The starting design was a 120-residue nanobody modelled against a glutaredoxin domain-containing protein from Vitis. Every structure here is a prediction, and every verdict on binding was computed from those structures, not measured.

Target sequence: MKCGITLTLFVLTASLCLPSSAAADHSSSDAAADFVKKTISSHKIAIFSKSYCPYCKRAKAVFKELNQVPYVVELDQREDGWNIQDALSGMVGRRTVPQVFINGKHIGGSDDTVEAYQSGDLAKLLGIAEEDSDDL

Starting nanobody, numbered sequentially along the chain: QVQLQESGGGLVQAGGSLRLSCAASGSLSSLTVMGWYRQAPGKQRELVAAILYDGDAKYANSVKGRFTISRDNAANTVYLQMNSLKPEDTAVYYCNVDDDEGGTSYIEYWGQGTQVTVSS

A model of the two together, with the target as the first chain:
Amino acid sequence: MKCGITLTLFVLTASLCLPSSAAADHSSSDAAADFVKKTISSHKIAIFSKSYCPYCKRAKAVFKELNQVPYVVELDQREDGWNIQDALSGMVGRRTVPQVFINGKHIGGSDDTVEAYQSGDLAKLLGIAEEDSDDL
Amino acid sequence: QVQLQESGGGLVQAGGSLRLSCAASGSLSSLTVMGWYRQAPGKQRELVAAILYDGDAKYANSVKGRFTISRDNAANTVYLQMNSLKPEDTAVYYCNVDDDEGGTSYIEYWGQGTQVTVSS
Repeated sequence: MKCGITLTLFVLTASLCLPSSAAADHSSSDAAADFVKKTISSHKIAIFSKSYCPYCKRAKAVFKELNQVPYVVELDQREDGWNIQDALSGMVGRRTVPQVFINGKHIGGSDDTVEAYQSGDLAKLLGIAEEDSDDL
Repeated sequence: QVQLQESGGGLVQAGGSLRLSCAASGSLSSLTVMGWYRQAPGKQRELVAAILYDGDAKYANSVKGRFTISRDNAANTVYLQMNSLKPEDTAVYYCNVDDDEGGTSYIEYWGQGTQVTVSS
């Protein structure tokens, strides 16, 4: 069952992810949630991705076009990737990839990233749209 | 709605072989990635092998040379041939399918798991 949270301009808090499992599973879930929160707060651009996903590649290509280097978490290449994706889904309401964050703000998936790029909003969020001063 | 049915698990002596199968019901795209994960007691779930629609496959280092993943796209079925089994391969093995959702993202499906036990 999916919650369709897209294009929302808020930093998700842990208050939406209440633990209900055994202590051992809860301890692993806490570590993954902390990793997700730290990742999105510590990096200008964070992408939760799977290395084989064409939509994840498309989102990465947007940032390459802007000469930006995202911090990419390849969930399929980590031992804890399943736990991370589980924690992420509790925050964004979907268990899909990609999931893109800029300055702690959830941008959404591939389409959301492309739309923000095409509108010029992505460049503004990244602080690289300074050549267009009449829009600021 | 995609449902996954695993089969082929069981008890086997070290050095033996098992073949796991997972059939997907429902509609899958040609962008599917099918795979196997495993989880031993007290450990995190880890990737064992994955295979793209075109047959390109990847393996965890611990199973390379011993395990072979394959798929039958007409039957929407993925297989894991497990040879030279070791006690450390003992785990619940989960079938996984990633598939296109709306042309914008991948969504994942999981089987219920099948136990593989390798006795020494």

The nanobody made most of its contacts through CDR3. Its Tyr106 lay against the target's Tyr52, Cys53, Pro54 and Tyr55, while its acidic Asp98, Glu101 and Glu108 paired with the target's basic Lys50, Arg94 and Arg95. Binder Val33 in CDR1 and Leu52 in CDR2 leaned on target Tyr52, and framework residues Arg45 and Trp110 rested on target Trp82. This design was the first baseline. All edits below are to the binder.

## Mutant 1: positions 101 and 108

The CDR3 edits p.Glu101Trp and p.Glu108Met gave a large predicted loss. Glu101 had formed a salt bridge with target Arg94, and Glu108 with target Lys50 and Arg95. The mutant could not be placed reliably on the target, plausibly because neutral, hydrophobic side chains left those positive charges without partners.

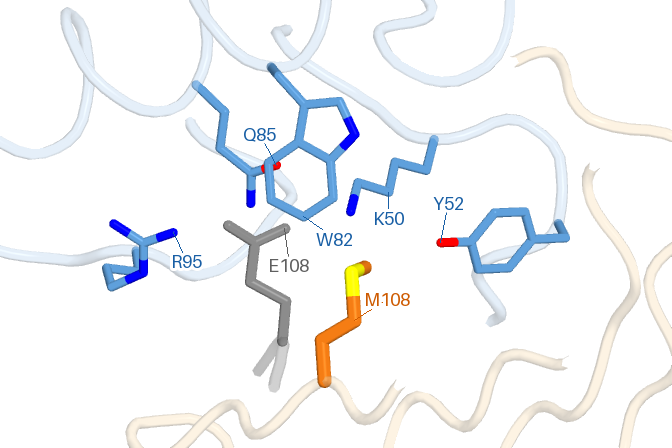
The p.Glu108Met edit near target Lys50, Gln85 and Arg95, with the old side chain gray, the new one orange and target residues blue. Only one of the repeated predictions is pictured each time, with dashes for its possible hydrogen bonds; the text follows the consensus of the predictions, so the two can differ.

## Mutant 2: positions 52 and 103

With p.Leu52Gln in CDR2 and p.Gly103Val in CDR3, the design ranked lower, and its binding mode became uncertain. Leu52 had offered a nonpolar surface to target Tyr52, which polar glutamine may match poorly. Gly103 had only grazed target Tyr55 and Arg58, but valine restricts the backbone and could have reshaped the loop.

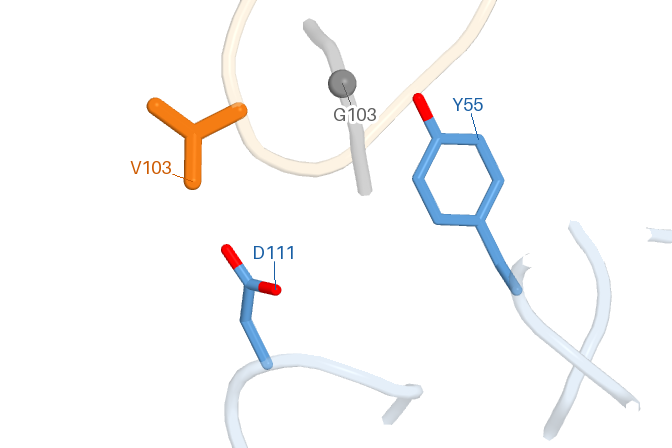
The p.Gly103Val edit beside target Tyr55 and Asp111.

## Mutant 3: positions 98 and 103

Pairing p.Asp98Asn with p.Gly103Val, both in CDR3, was strongly disfavored by the calculation. Asp98 had made a salt bridge to target Lys50 while hydrogen bonding to and packing against target Tyr52. Asparagine keeps the shape but drops the charge. No dependable pose emerged, and since Val103 also appeared in the milder loss of mutant 2, the charge may matter.

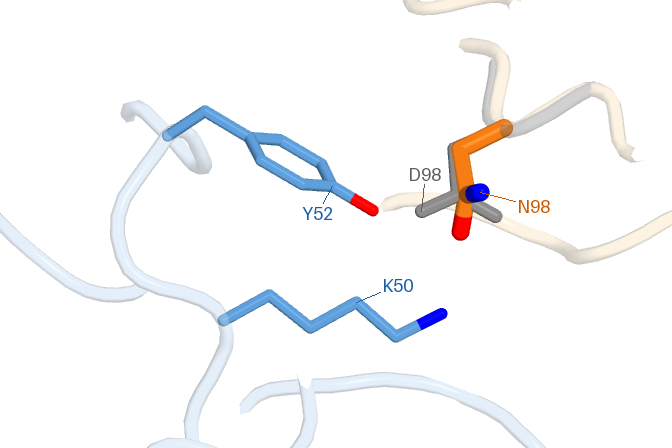
The p.Asp98Asn edit with target Lys50 and Tyr52, overlaid on the baseline pose.

## Mutant 4: positions 53 and 98

The edits p.Tyr53Ser in CDR2 and p.Asp98Phe in CDR3 made the nanobody much less likely to bind, by the model, and left its position unresolved. Binder Tyr53 had no consistent target contact, so suspicion falls on position 98. Phenylalanine is bulky and can supply neither the salt bridge to target Lys50 nor the hydrogen bond to target Tyr52.

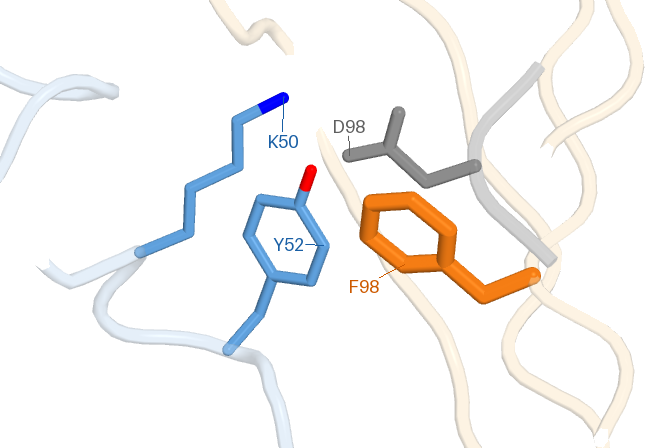
The p.Asp98Phe edit next to target Lys50 and Tyr52.

## Mutant 5: positions 53 and 106

Combining p.Tyr53Phe in CDR2 with p.Tyr106Ile in CDR3 produced a predicted gain, and this became the baseline. Phe53, like the tyrosine before it, had no stable hold on the target. Ile106 gave up packing on target Tyr52 and Pro54, kept Cys53 and Tyr55, and now packed against Val97 while preserving the backbone hydrogen bond to it.

Binder Leu31 in CDR1 picked up target Pro54, although framework Glu46 came near the like charge of target Glu79. A compact hydrophobic side chain at 106 may seat the loop better, but the edits were not tested apart.

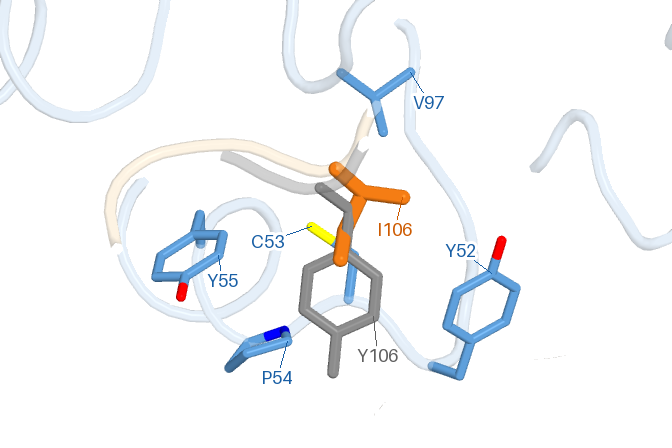
The p.Tyr106Ile edit among target Tyr52, Cys53, Pro54, Tyr55 and Val97.

## Mutant 6: positions 58 and 106

Next came p.Lys58Asn in CDR2 and p.Ile106Thr in CDR3, which ranked higher and were carried forward. Lys58 had hydrogen bonded to the backbone of target Asp76, whereas Asn58 lay against target Tyr52. The smaller, more polar Thr106 kept only target Tyr55, losing the backbone bond to Val97.

Binder Val33 replaced Leu31 on target Pro54, and binder Tyr37 replaced Asp98 as hydrogen bond partner to target Tyr52. Framework Gln44 bonded to the backbone of target Asn83, and the approach between like charges disappeared. This wider rearrangement may have outweighed the losses at 106.

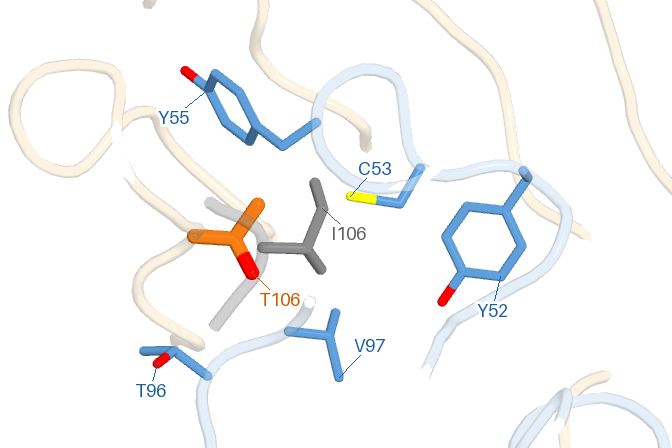
The p.Ile106Thr edit with target Tyr52, Cys53, Tyr55 and Val97.

## Mutant 7: positions 58 and 106

The calculation disfavored p.Asn58Ile with p.Thr106Leu. Ile58 merely brushed target Tyr52 and its surroundings, where asparagine had packed. Leu106 added target Tyr52 and Cys53 to its Tyr55 contact and regained the backbone bond to Val97. However, the hydrogen bonds from binder Tyr37 and Gln44 vanished, and binder Glu46 again approached target Glu79. Those costs may have exceeded the value of the extra packing.

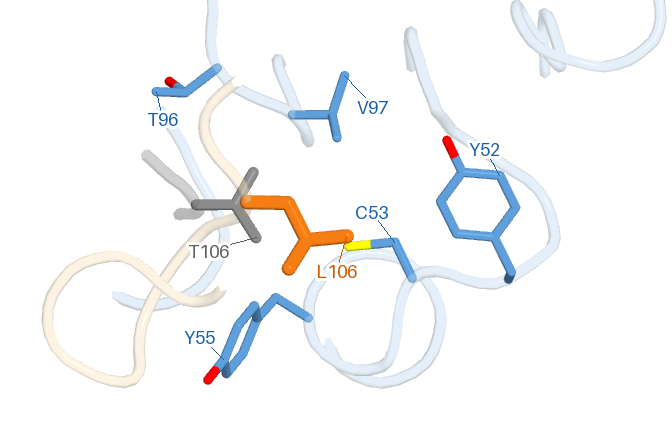
The p.Thr106Leu edit with target Tyr52, Cys53, Tyr55 and Val97.

## Mutant 8: positions 58, 105, 106 and 108

This mutant combined p.Asn58Ile in CDR2 with p.Ser105Gly, p.Thr106Ile and p.Glu108Asp in CDR3. It was more likely to bind, by the model, and replaced mutant 6 as the baseline.

Ile58 made no lasting contact. Gly105 gave up serine's hydrogen bond to target Thr96 and sat lightly by target Tyr55, Val97 and Pro98. Ile106 packed against target Tyr52, Cys53, Tyr55 and Val97, restoring the backbone bond. The shorter Asp108 lost target Lys50 and Gln85 but kept the salt bridge to Arg95.

Elsewhere, binder Leu31 returned to target Pro54, binder Asp98 regained its hydrogen bond to target Tyr52, and binder Glu101 settled on target Thr96. Mutant 7 also carried Ile58, so the advantage over it came from the CDR3 edits, perhaps because smaller neighbors let isoleucine nestle closer.

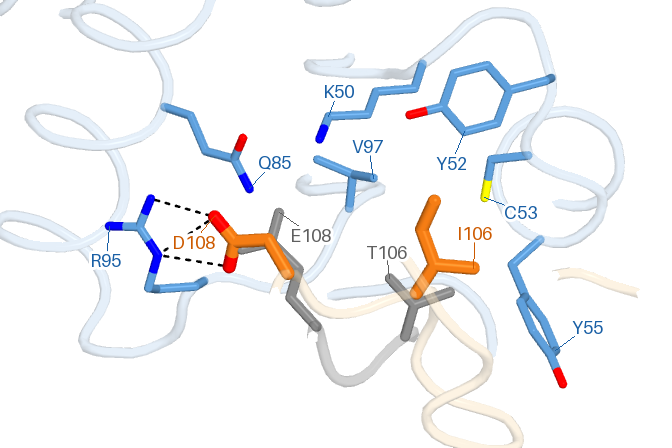
The p.Thr106Ile and p.Glu108Asp edits with target Tyr52, Cys53, Tyr55, Arg95 and Val97.

## Mutant 9: positions 52 and 105

Together, p.Leu52Ile in CDR2 and p.Gly105Leu in CDR3 were predicted to be very harmful, and the model found no convincing arrangement. Isoleucine branches nearer the backbone than leucine and may meet target Tyr52 differently. Leucine at 105 probably needs more room than glycine had beside target Tyr55, Val97 and Pro98.

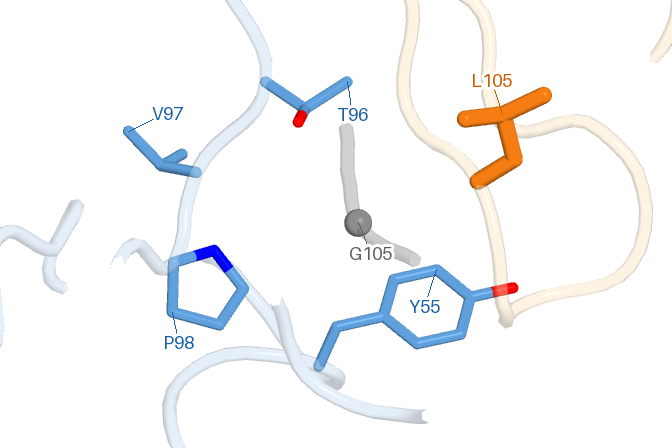
The p.Gly105Leu edit, superimposed on the baseline pose near target Tyr55, Thr96, Val97 and Pro98.

## Mutant 10: positions 105 and 108

The CDR3 edits p.Gly105Ser and p.Asp108Glu, both returns to starting residues, ranked far lower. Ser105 packed against target Thr96, and Glu108 bridged to target Lys50 as well as Arg95, which looks attractive locally. But binder Glu101 left target Thr96, and the backbone hydrogen bonds from binder Gly102 to target Tyr55 and binder Gly103 to target Asp111 broke. The larger side chains may have displaced the loop tip.

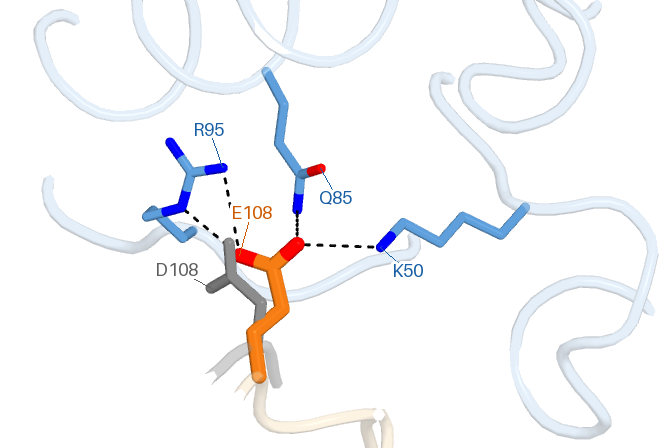
The p.Asp108Glu edit facing target Lys50, Gln85 and Arg95.

## Mutant 11: positions 101, 102, 103 and 108

Introducing p.Glu101His, p.Gly102Val, p.Gly103Lys and p.Asp108Gln into CDR3 brought a steep predicted loss, with no trustworthy pose. Both glycines had bonded to the target through their backbones, and added side chains may prevent that geometry. The edits also replaced the glutamate resting on target Thr96 and removed the charge paired with target Arg95, so no single cause stands out.

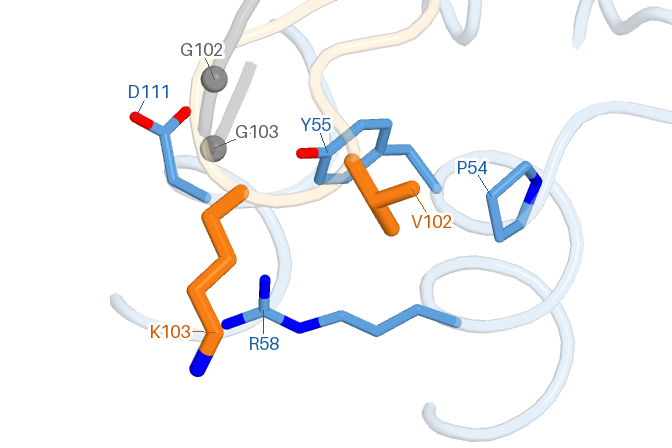
The p.Gly103Lys and p.Gly102Val edits, laid over the baseline pose with target Pro54, Tyr55, Arg58 and Asp111.

## Mutant 12: position 31

On its own, p.Leu31Ile in CDR1 was predicted to be helpful, and it joined the baseline. Leucine had packed against target Pro54, while isoleucine reached both Pro54 and Tyr55. The gain belongs to this edit, probably because the different branching covers more of those two rings.

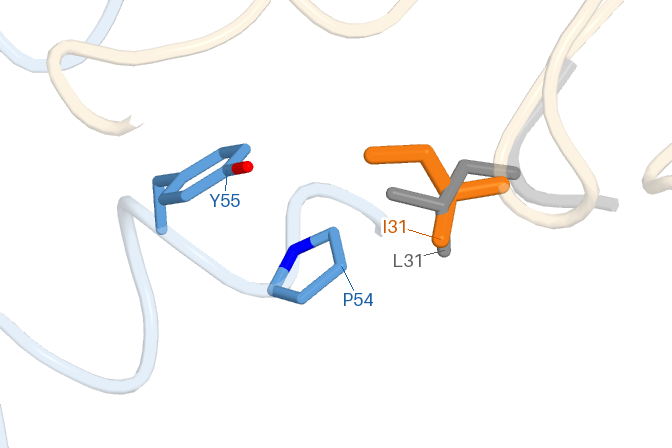
The p.Leu31Ile edit against target Pro54 and Tyr55.

## Mutant 13: positions 52 and 105

The model judged p.Leu52Phe in CDR2 with p.Gly105Val in CDR3 far less likely to bind and could not settle on a complex. Phenylalanine may be too large for leucine's place against target Tyr52, and valine may crowd target Val97 and Pro98. As in mutant 9, the two effects cannot be separated.

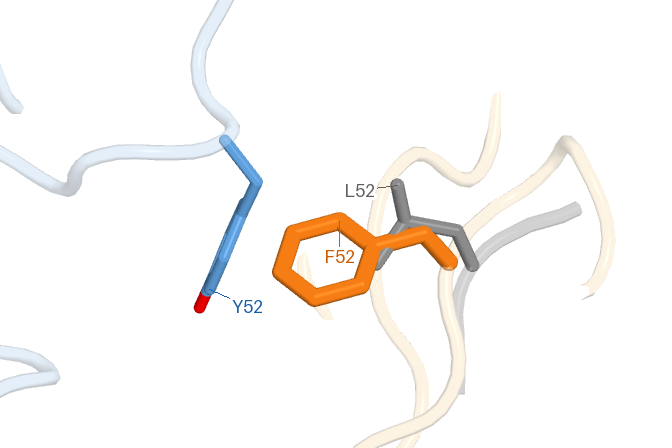
The p.Leu52Phe edit beside target Tyr52, shown on the baseline pose.

## Mutant 14: positions 58, 103, 106 and 108

With p.Ile58Lys in CDR2 and p.Gly103Asn, p.Ile106Arg and p.Asp108Gln in CDR3, the design ranked much lower and lacked a credible pose. Ile58 had hardly engaged the target, but the others had. Arginine put a long, charged side chain where isoleucine had packed between target Tyr55 and Val97, likely a poor fit. Asparagine may have disturbed the backbone bond to target Asp111, and glutamine cannot form a salt bridge with target Arg95.

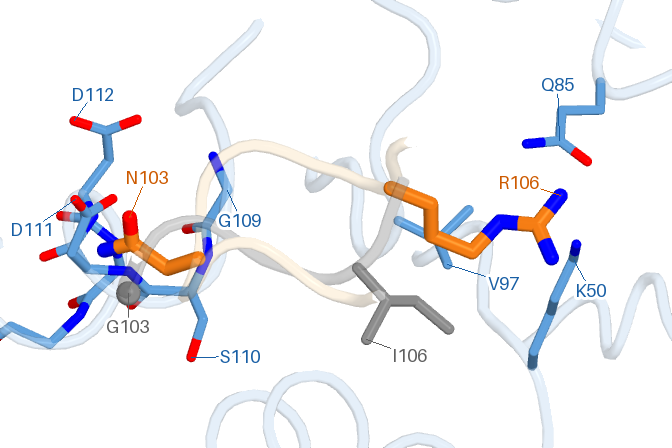
The p.Ile106Arg and p.Gly103Asn edits, placed on the baseline pose with target Lys50, Val97, Ser110 and Asp111.

## Mutant 15: positions 58, 98, 106 and 108

The set of p.Ile58Phe in CDR2 and p.Asp98Glu, p.Ile106Leu and p.Asp108Leu in CDR3 was heavily disfavored, and its placement was unreliable. Glu98 kept the charge but may be too long to engage target Lys50 and Tyr52 together. Leu108 removed the partner of target Arg95. Leu106 had packed in mutant 7, and position 58 was peripheral, making the acidic positions the likelier culprits.

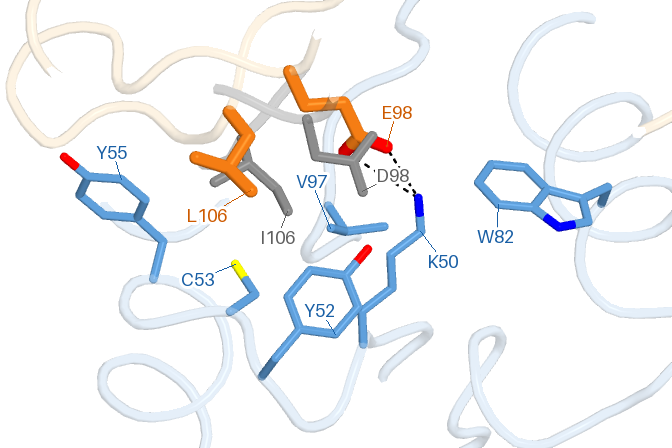
The p.Ile106Leu and p.Asp98Glu edits with target Lys50, Tyr52, Cys53, Tyr55 and Val97.

## Mutant 16: positions 104 and 105

In CDR3, p.Thr104Phe and p.Gly105Leu amounted to a large predicted loss, leaving no well-defined complex. Thr104 had shared a backbone hydrogen bond with target Ser110, and Gly105 had skimmed target Tyr55, Val97 and Pro98. Two bulky neighbors would probably hold this stretch away from the surface.

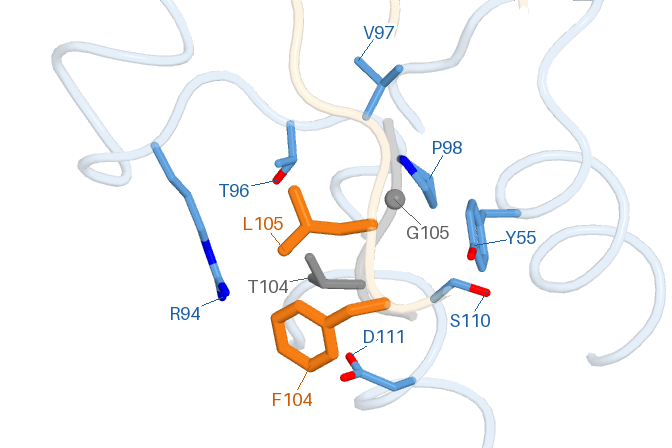
The p.Thr104Phe and p.Gly105Leu edits, overlaid on the baseline pose with target Tyr55, Val97, Pro98 and Ser110.

## What the target wants

The best design was mutant 12, which ranked far above the start and had a confidently predicted interface. It carried p.Leu31Ile, p.Tyr53Phe, p.Lys58Ile, p.Ser105Gly, p.Tyr106Ile and p.Glu108Asp.

Final sequence: QVQLQESGGGLVQAGGSLRLSCAASGSLSSITVMGWYRQAPGKQRELVAAILFDGDAIYANSVKGRFTISRDNAANTVYLQMNSLKPEDTAVYYCNVDDDEGGTGIIDYWGQGTQVTVSS

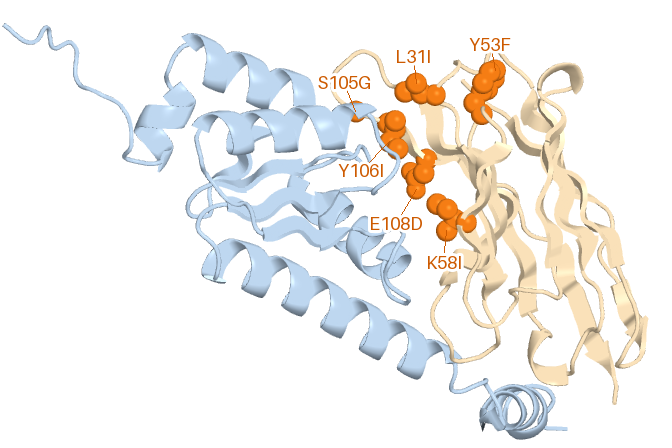
The final complex, with the target pale blue, the binder pale orange and side chains that differ from the start as orange spheres.

The predictions favor compact hydrophobic side chains around the target's Tyr52 to Tyr55 segment. Binder Ile106 spanned that patch and target Val97, Ile31 covered target Pro54 and Tyr55, and Val33 and Leu52 flanked target Tyr52. They also favor short acidic side chains at binder positions 98 and 108, facing target Lys50 and Arg95. Binder Asp100 on target Tyr55, and Arg45 and Trp110 on target Trp82, supported the interface but were never varied.

At the CDR3 tip, the calculation favors small residues, with glycine at 102, 103 and 105 and backbone bonds from 103 and 104 to target Asp111 and Ser110. The things to avoid are bulk at that tip, loss of the negative charge at 98 or 108, and probably a long, charged side chain at 106. Apart from Ile31, these preferences were inferred from edits made in combination.